# Mutating an antibody against the Veg protein

The target is the Veg protein from Fructilactobacillus: MNLPDIKSWIKGHLGSDIKVTEQAGRKRTNEYEGVLSEVFPAVFIVDLESNEQPAQASFTYSKILTEDIEVTFINKD

Starting antibody Fv, with heavy chain (HC) and light chain (LC) each numbered sequentially: VH: EVKLLESGGGLVKPGGSLKLSCTASGIAFSKSRMSWVRQIPEKRLEWVASIYIRGNTYYPDSVAGRFTISRDNVRNILYLQMSSLRSEDTALYYCARGVSFDYWGQGTLVTVSS VL: DIVMTQAAFSNPVTLGTSASISCRSTKSLLLDDDYTFLYWYLQKPGQSPQLLIYQGSERFSGVPNRFSSSGSGTDFTLRISRVEAEDVGVYYCAQTLEVPYTFGGGTKLEIK

Backbone model:
């Protein structure tokens, strides 16, 4: 999958529940769960679940291409 | 074509209430963060409310407890219920889309005066 | 709260020359080295604000390439090459990194 295909795939899931797994070194991963809230040309924004202050995370599409992050969409229809 | 149109502004006395509406077309409304931003005439812009895709809402201290943002995802309407209005709430109220406020309406004027 | 600071006026410029407008934040707006939550808006006389620049440096759709923005996580400059009469208005910077979302006080661009 090339970079334009990745961008198109992510854009098609705007507003969906999303899980992002990030490689954190030392064979560790960080996991982010939330809603895909914005799709910009180079990055996408995830609204994270938070009780007090809105939290958000940003990721580049190139990190999907390099497999530094893995993206899974969760349909809760 | 994206269109955001505010309505419901007017003259109200201090302590009064007013409900603003913003109709939206040309955007994926239910999948967008939506916000209200106000502008005191010839003064700075001030963010006053946001509603996130899952329905969480956020406010600055200046309006917290007095203003309530809500949305109707079926009719694509954003609301701002204002109560306990003060003279310093006099402003042009815009609705705006997304993380970047990439689209704005033309605004609806709220005047709070005795 | 993140304070966004702008000068109220730019120096008046001659049509066809460059202008620069500065914005400073009290906290870095760069998240995870990926996205800078800094935006620039133009409010032309009698109009609502319109987005010019997002992500600190990216032009919004339809914005001429004579507009550009540069900066670090706390200091940003909007540059307008070849200023045109339609560029007259008030330029605002803003952040949406954390609530309360805040705007600069606006910088009025004037033509000589």
């Amino acid at each position: 999958m090339n970079l334009p295909d990745i961008k198109s795939w992510i854009k098609g899931h705007l507003g969906s529940d999303i899980k992002v797994t990030e490689q954190a070194g030392r064979k560790r991963t960080n996991e982010y769960e939330g809603v895909l809230s914005e799709v910009f040309p180079a990055v996408f924004i995830v609204d994270l679940e938070s009780n007090e202050q809105p939290a958000q995370a940003s990721f580049t599409y190139s990190k999907i291409l390099t497999e530094d992050i893995e993206v899974t969409f969760i349909n809760k229809d | 074509e994206v269109k955001l149109l505010e309505s419901g502004g007017g003259l109200v006395k201090p302590g009064g209430s007013l409900k603003l509406s913003c109709t939206a077309s040309g955007i994926a409304f239910s999948k967008s963060r939506m916000s209200w931003v106000r502008q005191i005439p010839e003064k700075r812009l001030e963010w006053v409310a946001s509603i996130y895709i899952r329905g969480n809402t956020y406010y600055p201290d200046s309006v917290a407890g007095r203003f309530t943002i809500s949305r109707d995802n079926v009719r694509n309407i954003l609301y701002l219920q204002m109560s306990s209005l003060r003279s310093e709430d006099t402003a042009l109220y815009y609705c705006a889309r997304g993380v970047s406020f990439d689209y704005w309406g033309q605004g609806t004027l709220v005047t709070v005066s005795s | 709260d993140i304070v966004m600071t702008q000068a109220a006026f730019s120096n008046p410029v001659t049509l066809g020359t460059s202008a620069s407008i500065s914005c400073r934040s009290t906290k870095s707006l760069l998240l995870d080295d990926d996205y800078t939550f800094l935006y620039w808006y133009l409010q032309k006389p009698g109009q609502s604000p319109q987005l010019l620049i997002y992500q600190g440096s990216e032009r919004f759709s339809g914005v001429p390439n004579r507009f550009s923005s540069s900066g670090s996580g706390t200091d940003f400059t909007l540059r307008i090459s070849r200023v045109e009469a339609e560029d007259v208005g008030v330029y605002y910077c803003a952040q949406t990194l954390e609530v309360p979302y805040t705007f600069g006080g606006g910088t009025k661009l004037e033509i000589k």

All structures and effects below are computed predictions, unconfirmed by experiment.

## 1. HC R33G/I53L

Problem: HC Arg33 in CDR-H1 forms a salt bridge with target Asp47 and a hydrogen bond to Gln56. HC Ile53 in CDR-H2 rests on target Val35 and Ser37. What does R33G/I53L do?

Solution: Predicted affinity falls sharply, and the model cannot place the variant reliably. Glycine can make neither of arginine's side-chain bonds, and leucine branches differently from isoleucine, so either mutation could be responsible.

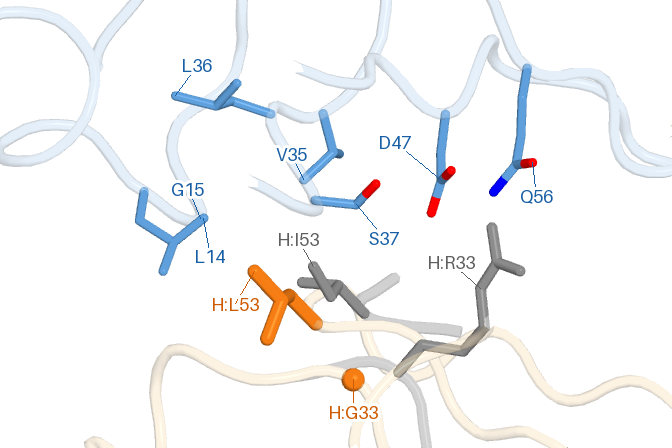
HC R33G/I53L near target Val35, Ser37, Asp47 and Gln56, with old side chains gray, new ones orange and target residues blue. Each close-up shows one of several predicted models, with close polar atoms joined by dashes; a bond that most other predictions lack is treated as absent in the text.

## 2. HC I53Y/R97Y

Problem: HC Ile53 contacts target Val35 and Ser37, while HC Arg97 in CDR-H3 pairs with target Glu38. How do two tyrosines fare?

Solution: The predicted effect is strongly negative, with no dependable binding pose. Lost charge pairing at HC 97 and crowding at HC 53 are both plausible causes.

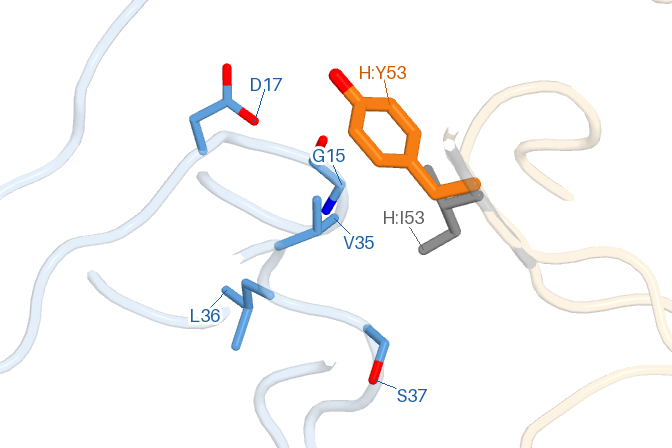
HC I53Y, overlaid on the earlier design's pose, near target Val35, Leu36 and Ser37.

## 3. LC D34E

Problem: LC Asp34 in CDR-L1 touches target Thr60 and forms a salt bridge with Lys63. Does a longer acid matter?

Solution: Predicted affinity barely moves, so the starting design remains the current lead. Glutamate keeps both contacts, probably because the flexible lysine accommodates either length.

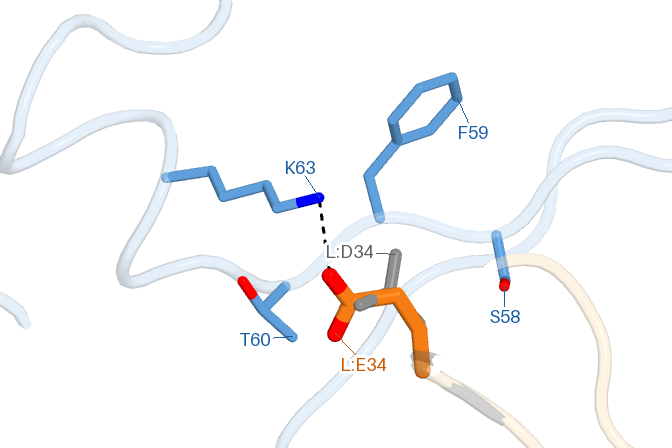
LC D34E beside target Thr60 and Lys63.

## 4. HC I53V with LC F37W

Problem: HC Ile53 lies against target Val35 and Ser37, and LC Phe37 in CDR-L1 against target Gln56. What if the first shrinks and the second grows?

Solution: The predicted effect is neutral, and neither mutation is kept. HC Val53 retains only target Val35, LC Trp37 adds target Ile45, and LC Leu31 loses target Ala57. Gains and losses may cancel.

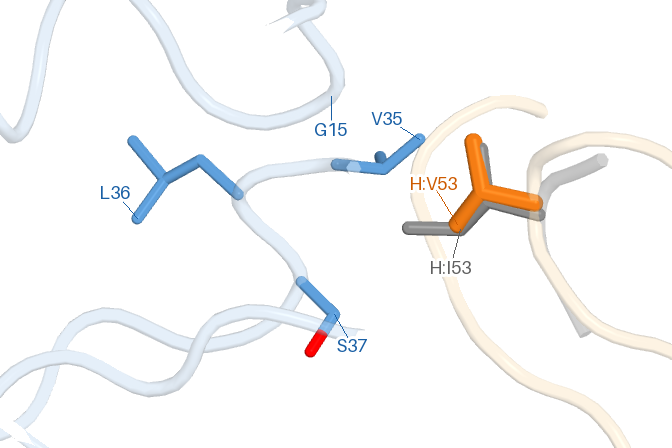
HC I53V near target Val35 and Ser37.

## 5. LC Y54L

Problem: Framework residue LC Tyr54 packs against target Phe40 and Pro41. Can leucine stand in?

Solution: It can, with predicted affinity about level, though it is not adopted. Leucine keeps target Phe40 and releases Pro41, while HC Val99 and LC Gln55 gain contact with that phenylalanine, perhaps compensating.

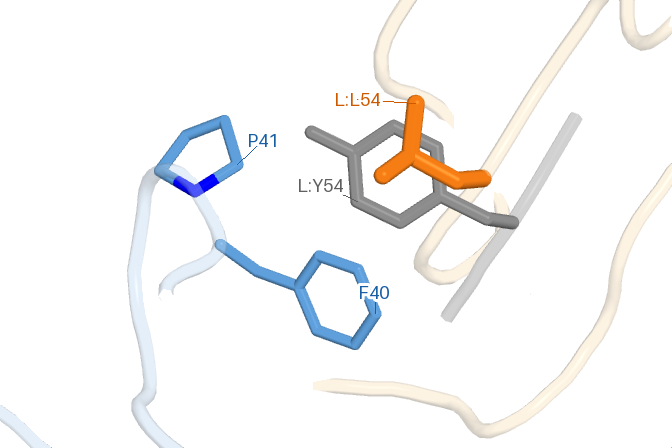
LC Y54L beside target Phe40 and Pro41.

## 6. LC L31Y/D32Y

Problem: In CDR-L1, LC Leu31 contacts target Gln56 and Ala57, and LC Asp32 only grazes target Ala57, Ser58 and Lys63. What follows from placing rings at both positions?

Solution: Predicted affinity falls, and the pose becomes uncertain. Two bulky neighbors may fit poorly against this target strand, but their effects cannot be separated.

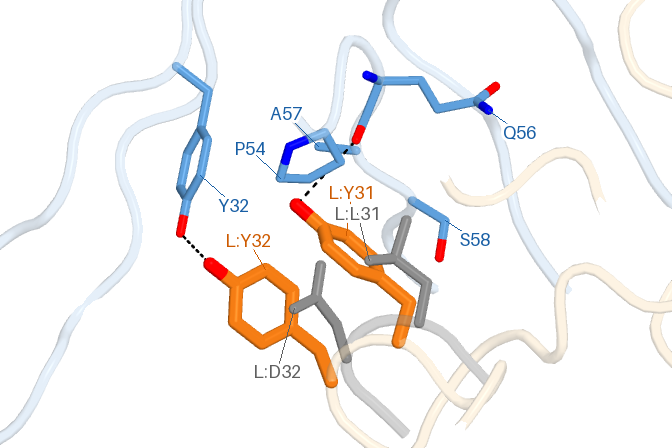
LC L31Y/D32Y near target Gln56, Ala57 and Ser58.

## 7. HC Y52W/S100A

Problem: HC Tyr52 in CDR-H2 lies on target Asp47 and Pro54, while HC Ser100 in CDR-H3 brushes target Phe40. What does Y52W/S100A do?

Solution: The predicted effect is positive, making this variant the current lead. HC Trp52 keeps the same partners and HC Ala100 now packs against target Phe40, although LC Val99 loses a backbone hydrogen bond to target Gln53. A broader ring over proline and a nonpolar methyl beside phenylalanine could each help.

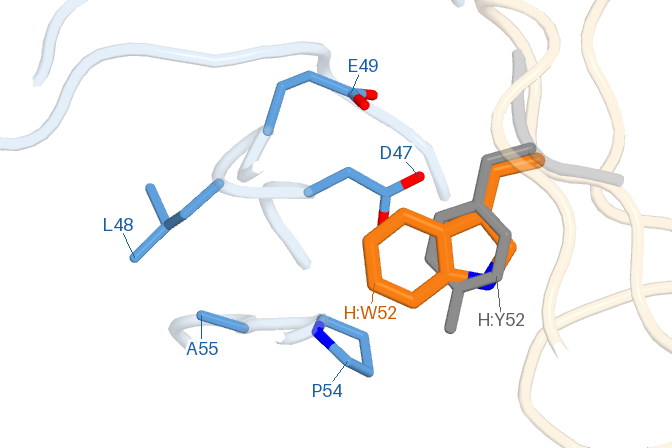
HC Y52W near target Asp47 and Pro54.

## 8. HC I53Y

Problem: HC Ile53 still sits on target Val35 and Ser37. How does tyrosine fare alone in the current lead?

Solution: Predicted affinity falls steeply, and no trustworthy pose emerges. This mutation suffices to do the damage and may also explain variant 2. The spot probably lacks room for a ring.

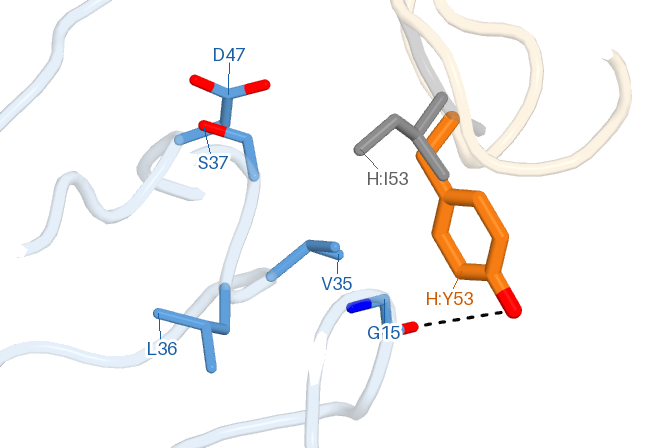
HC I53Y near target Val35, Leu36 and Ser37.

## 9. LC L38F

Problem: LC Leu38 in CDR-L1 makes no consistent contact with the target. Can phenylalanine here make a difference?

Solution: Predicted affinity rises, and L38F joins the current lead. LC Phe38 has no consistent target contact either, so contacts do not explain the gain. It might act indirectly by supporting the loop.

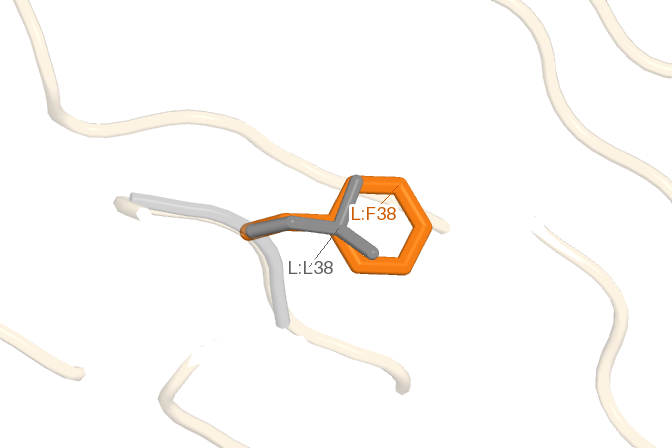
LC L38F, with no target residue close enough to draw.

## 10. LC Y35T/V99Y

Problem: LC Tyr35 in CDR-L1 covers target Phe40, Val43, Ile45 and Ser58. LC Val99 in CDR-L3 touches target Pro54. What happens with Y35T/V99Y?

Solution: The predicted effect is heavily negative. LC Thr35 reaches only target Ser58, while LC Tyr99 keeps target Pro54. LC Asp33 gains a salt bridge to target Lys63, but packing on target Gly15, Glu38 and Ala57 is lost elsewhere. Uncovering the hydrophobic patch is a likely cause, though neither mutation is tested alone.

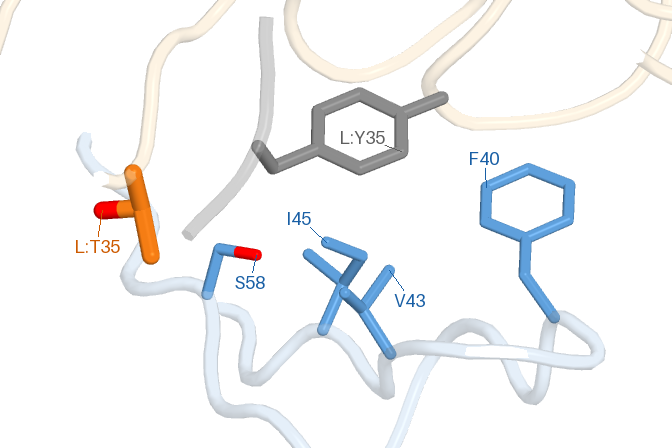
LC Y35T near target Phe40, Val43, Ile45 and Ser58.

## 11. HC F101L

Problem: HC Phe101 in CDR-H3 has no persistent target contact. What does leucine change?

Solution: Predicted affinity is essentially unchanged, and the current lead stands. Leucine also stays clear of the target and presumably fills the hydrophobic role adequately.

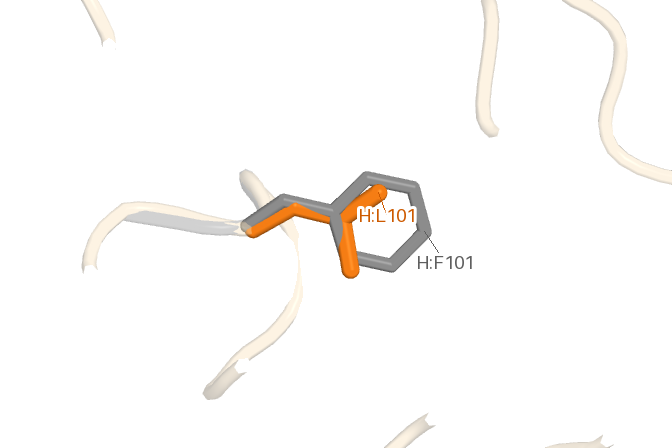
HC F101L, with no target residue within drawing range.

## 12. LC L31V

Problem: In the current lead, LC Leu31 packs against target Ala57. How does the shorter valine do?

Solution: Here the predicted effect is negative. Valine makes no steady target contact, LC Phe37 loses a contact with target Ile45, and LC Leu97 loses its backbone hydrogen bond to target Gln56. Leucine's reach may help seat the neighboring residues.

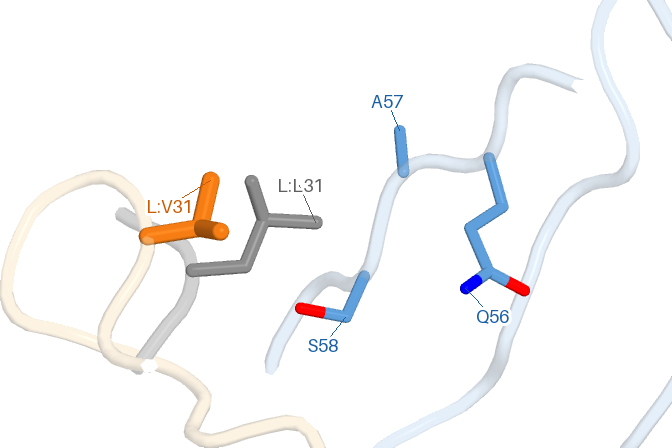
LC L31V near target Gln56, Ala57 and Ser58.

## 13. HC V99T

Problem: HC Val99 in CDR-H3 rests against target Glu38. What does the similarly shaped but polar threonine do?

Solution: Predicted affinity falls. Threonine keeps the packing and adds backbone and side-chain hydrogen bonds to target Glu38, but the bond from LC Leu97 to target Gln56 disappears. The new bonds may not repay the cost of taking a hydroxyl out of water.

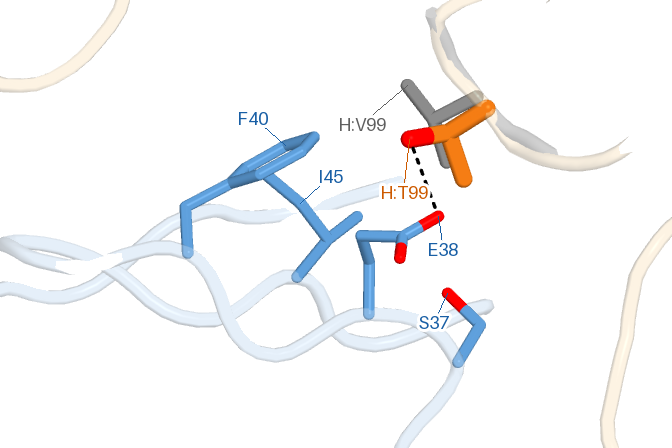
HC V99T near target Glu38, Phe40 and Ile45.

## 14. HC V99I

Problem: HC Val99 again starts against target Glu38. What does isoleucine's extra carbon do?

Solution: Predicted affinity rises, and this becomes the current lead. Isoleucine keeps the packing, makes a backbone hydrogen bond to target Glu38 and extends to target Phe40 and Gln56, while LC Tyr54 loses target Pro41. Threonine also makes that backbone bond, so the added nonpolar packing is the likelier explanation.

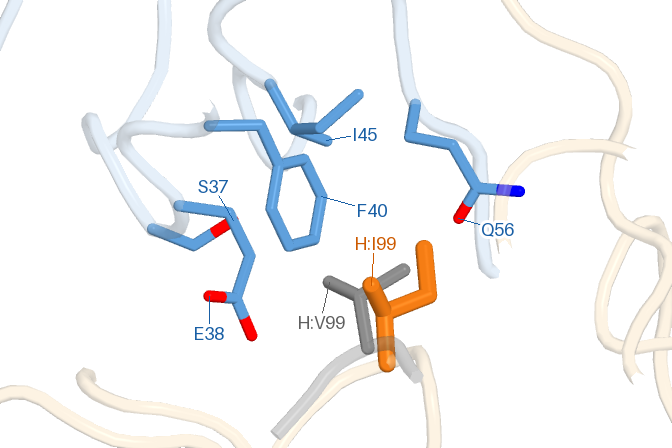
HC V99I near target Glu38, Phe40 and Gln56.

## 15. HC K31F/Y58F

Problem: HC Lys31 in CDR-H1 lies along target Leu14 and Gly15. HC Tyr58 in CDR-H2 touches target Pro54 and hydrogen-bonds to the backbone of Ser50. How do two phenylalanines fare?

Solution: The predicted effect is negative, so neither is kept. Both preserve the packing, but HC Phe58 lacks the hydroxyl that bonds to target Ser50. HC Arg54 also trades a hydrogen bond to the backbone of target Gly15 for a salt bridge with Glu49. The lost bonds may matter, though neither mutation can be singled out.

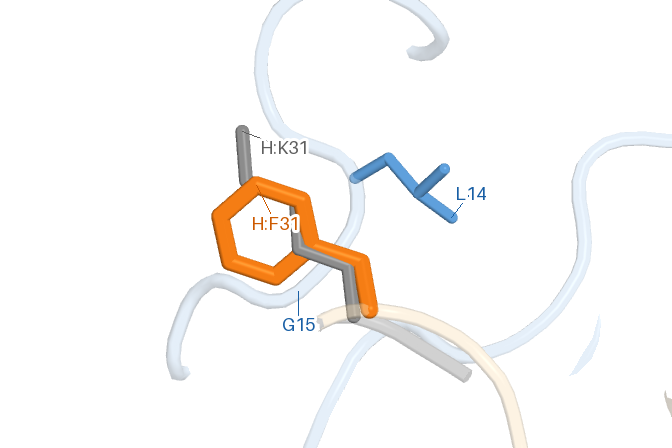
HC K31F beside target Leu14 and Gly15.

## What the predictions favor

The best design is variant 14, carrying HC Y52W/V99I/S100A and LC L38F. Its predicted affinity is far above that of the start, and its interface is modelled with moderate confidence.

Final sequence: VH: EVKLLESGGGLVKPGGSLKLSCTASGIAFSKSRMSWVRQIPEKRLEWVASIWIRGNTYYPDSVAGRFTISRDNVRNILYLQMSSLRSEDTALYYCARGIAFDYWGQGTLVTVSS VL: DIVMTQAAFSNPVTLGTSASISCRSTKSLLLDDDYTFFYWYLQKPGQSPQLLIYQGSERFSGVPNRFSSSGSGTDFTLRISRVEAEDVGVYYCAQTLEVPYTFGGGTKLEIK

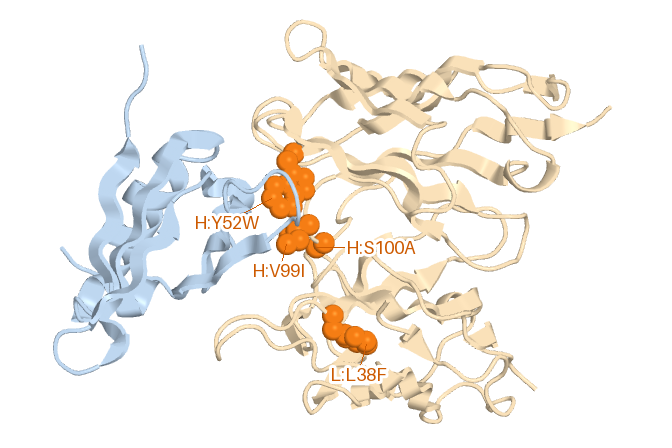
The final complex, with the target pale blue, the binder pale orange and side chains that differ from the start as orange spheres.

The predictions favor nonpolar cover around target Phe40, Val43 and Ile45. LC Tyr35 spans this patch, while HC Ile99 and LC Tyr54 meet Phe40, with leucine tolerated at LC 54. HC Trp52 over target Pro54 and HC Ala100 are favored as a pair, and LC Phe38 helps without steady contact.

Complementary charges persist around this core: HC Arg33 with target Asp47, HC Arg54 with Asp17, HC Arg97 with Glu38, and either acid at LC 34 with Lys63. Target Gln56 hydrogen-bonds with HC Arg33 and the backbone of LC Thr96 and Leu97. The leucine bond disappears in two single mutants with lower predicted affinity.

Elsewhere, the predictions favor a compact branched residue at HC 53 against target Val35, and leucine at LC 31 against target Ala57. They argue against tyrosine at HC 53, valine at LC 31 and threonine at HC 99. Paired mutations also suggest, less firmly, that removing HC Arg33, the LC Tyr35 ring or the HC Tyr58 hydroxyl is best avoided.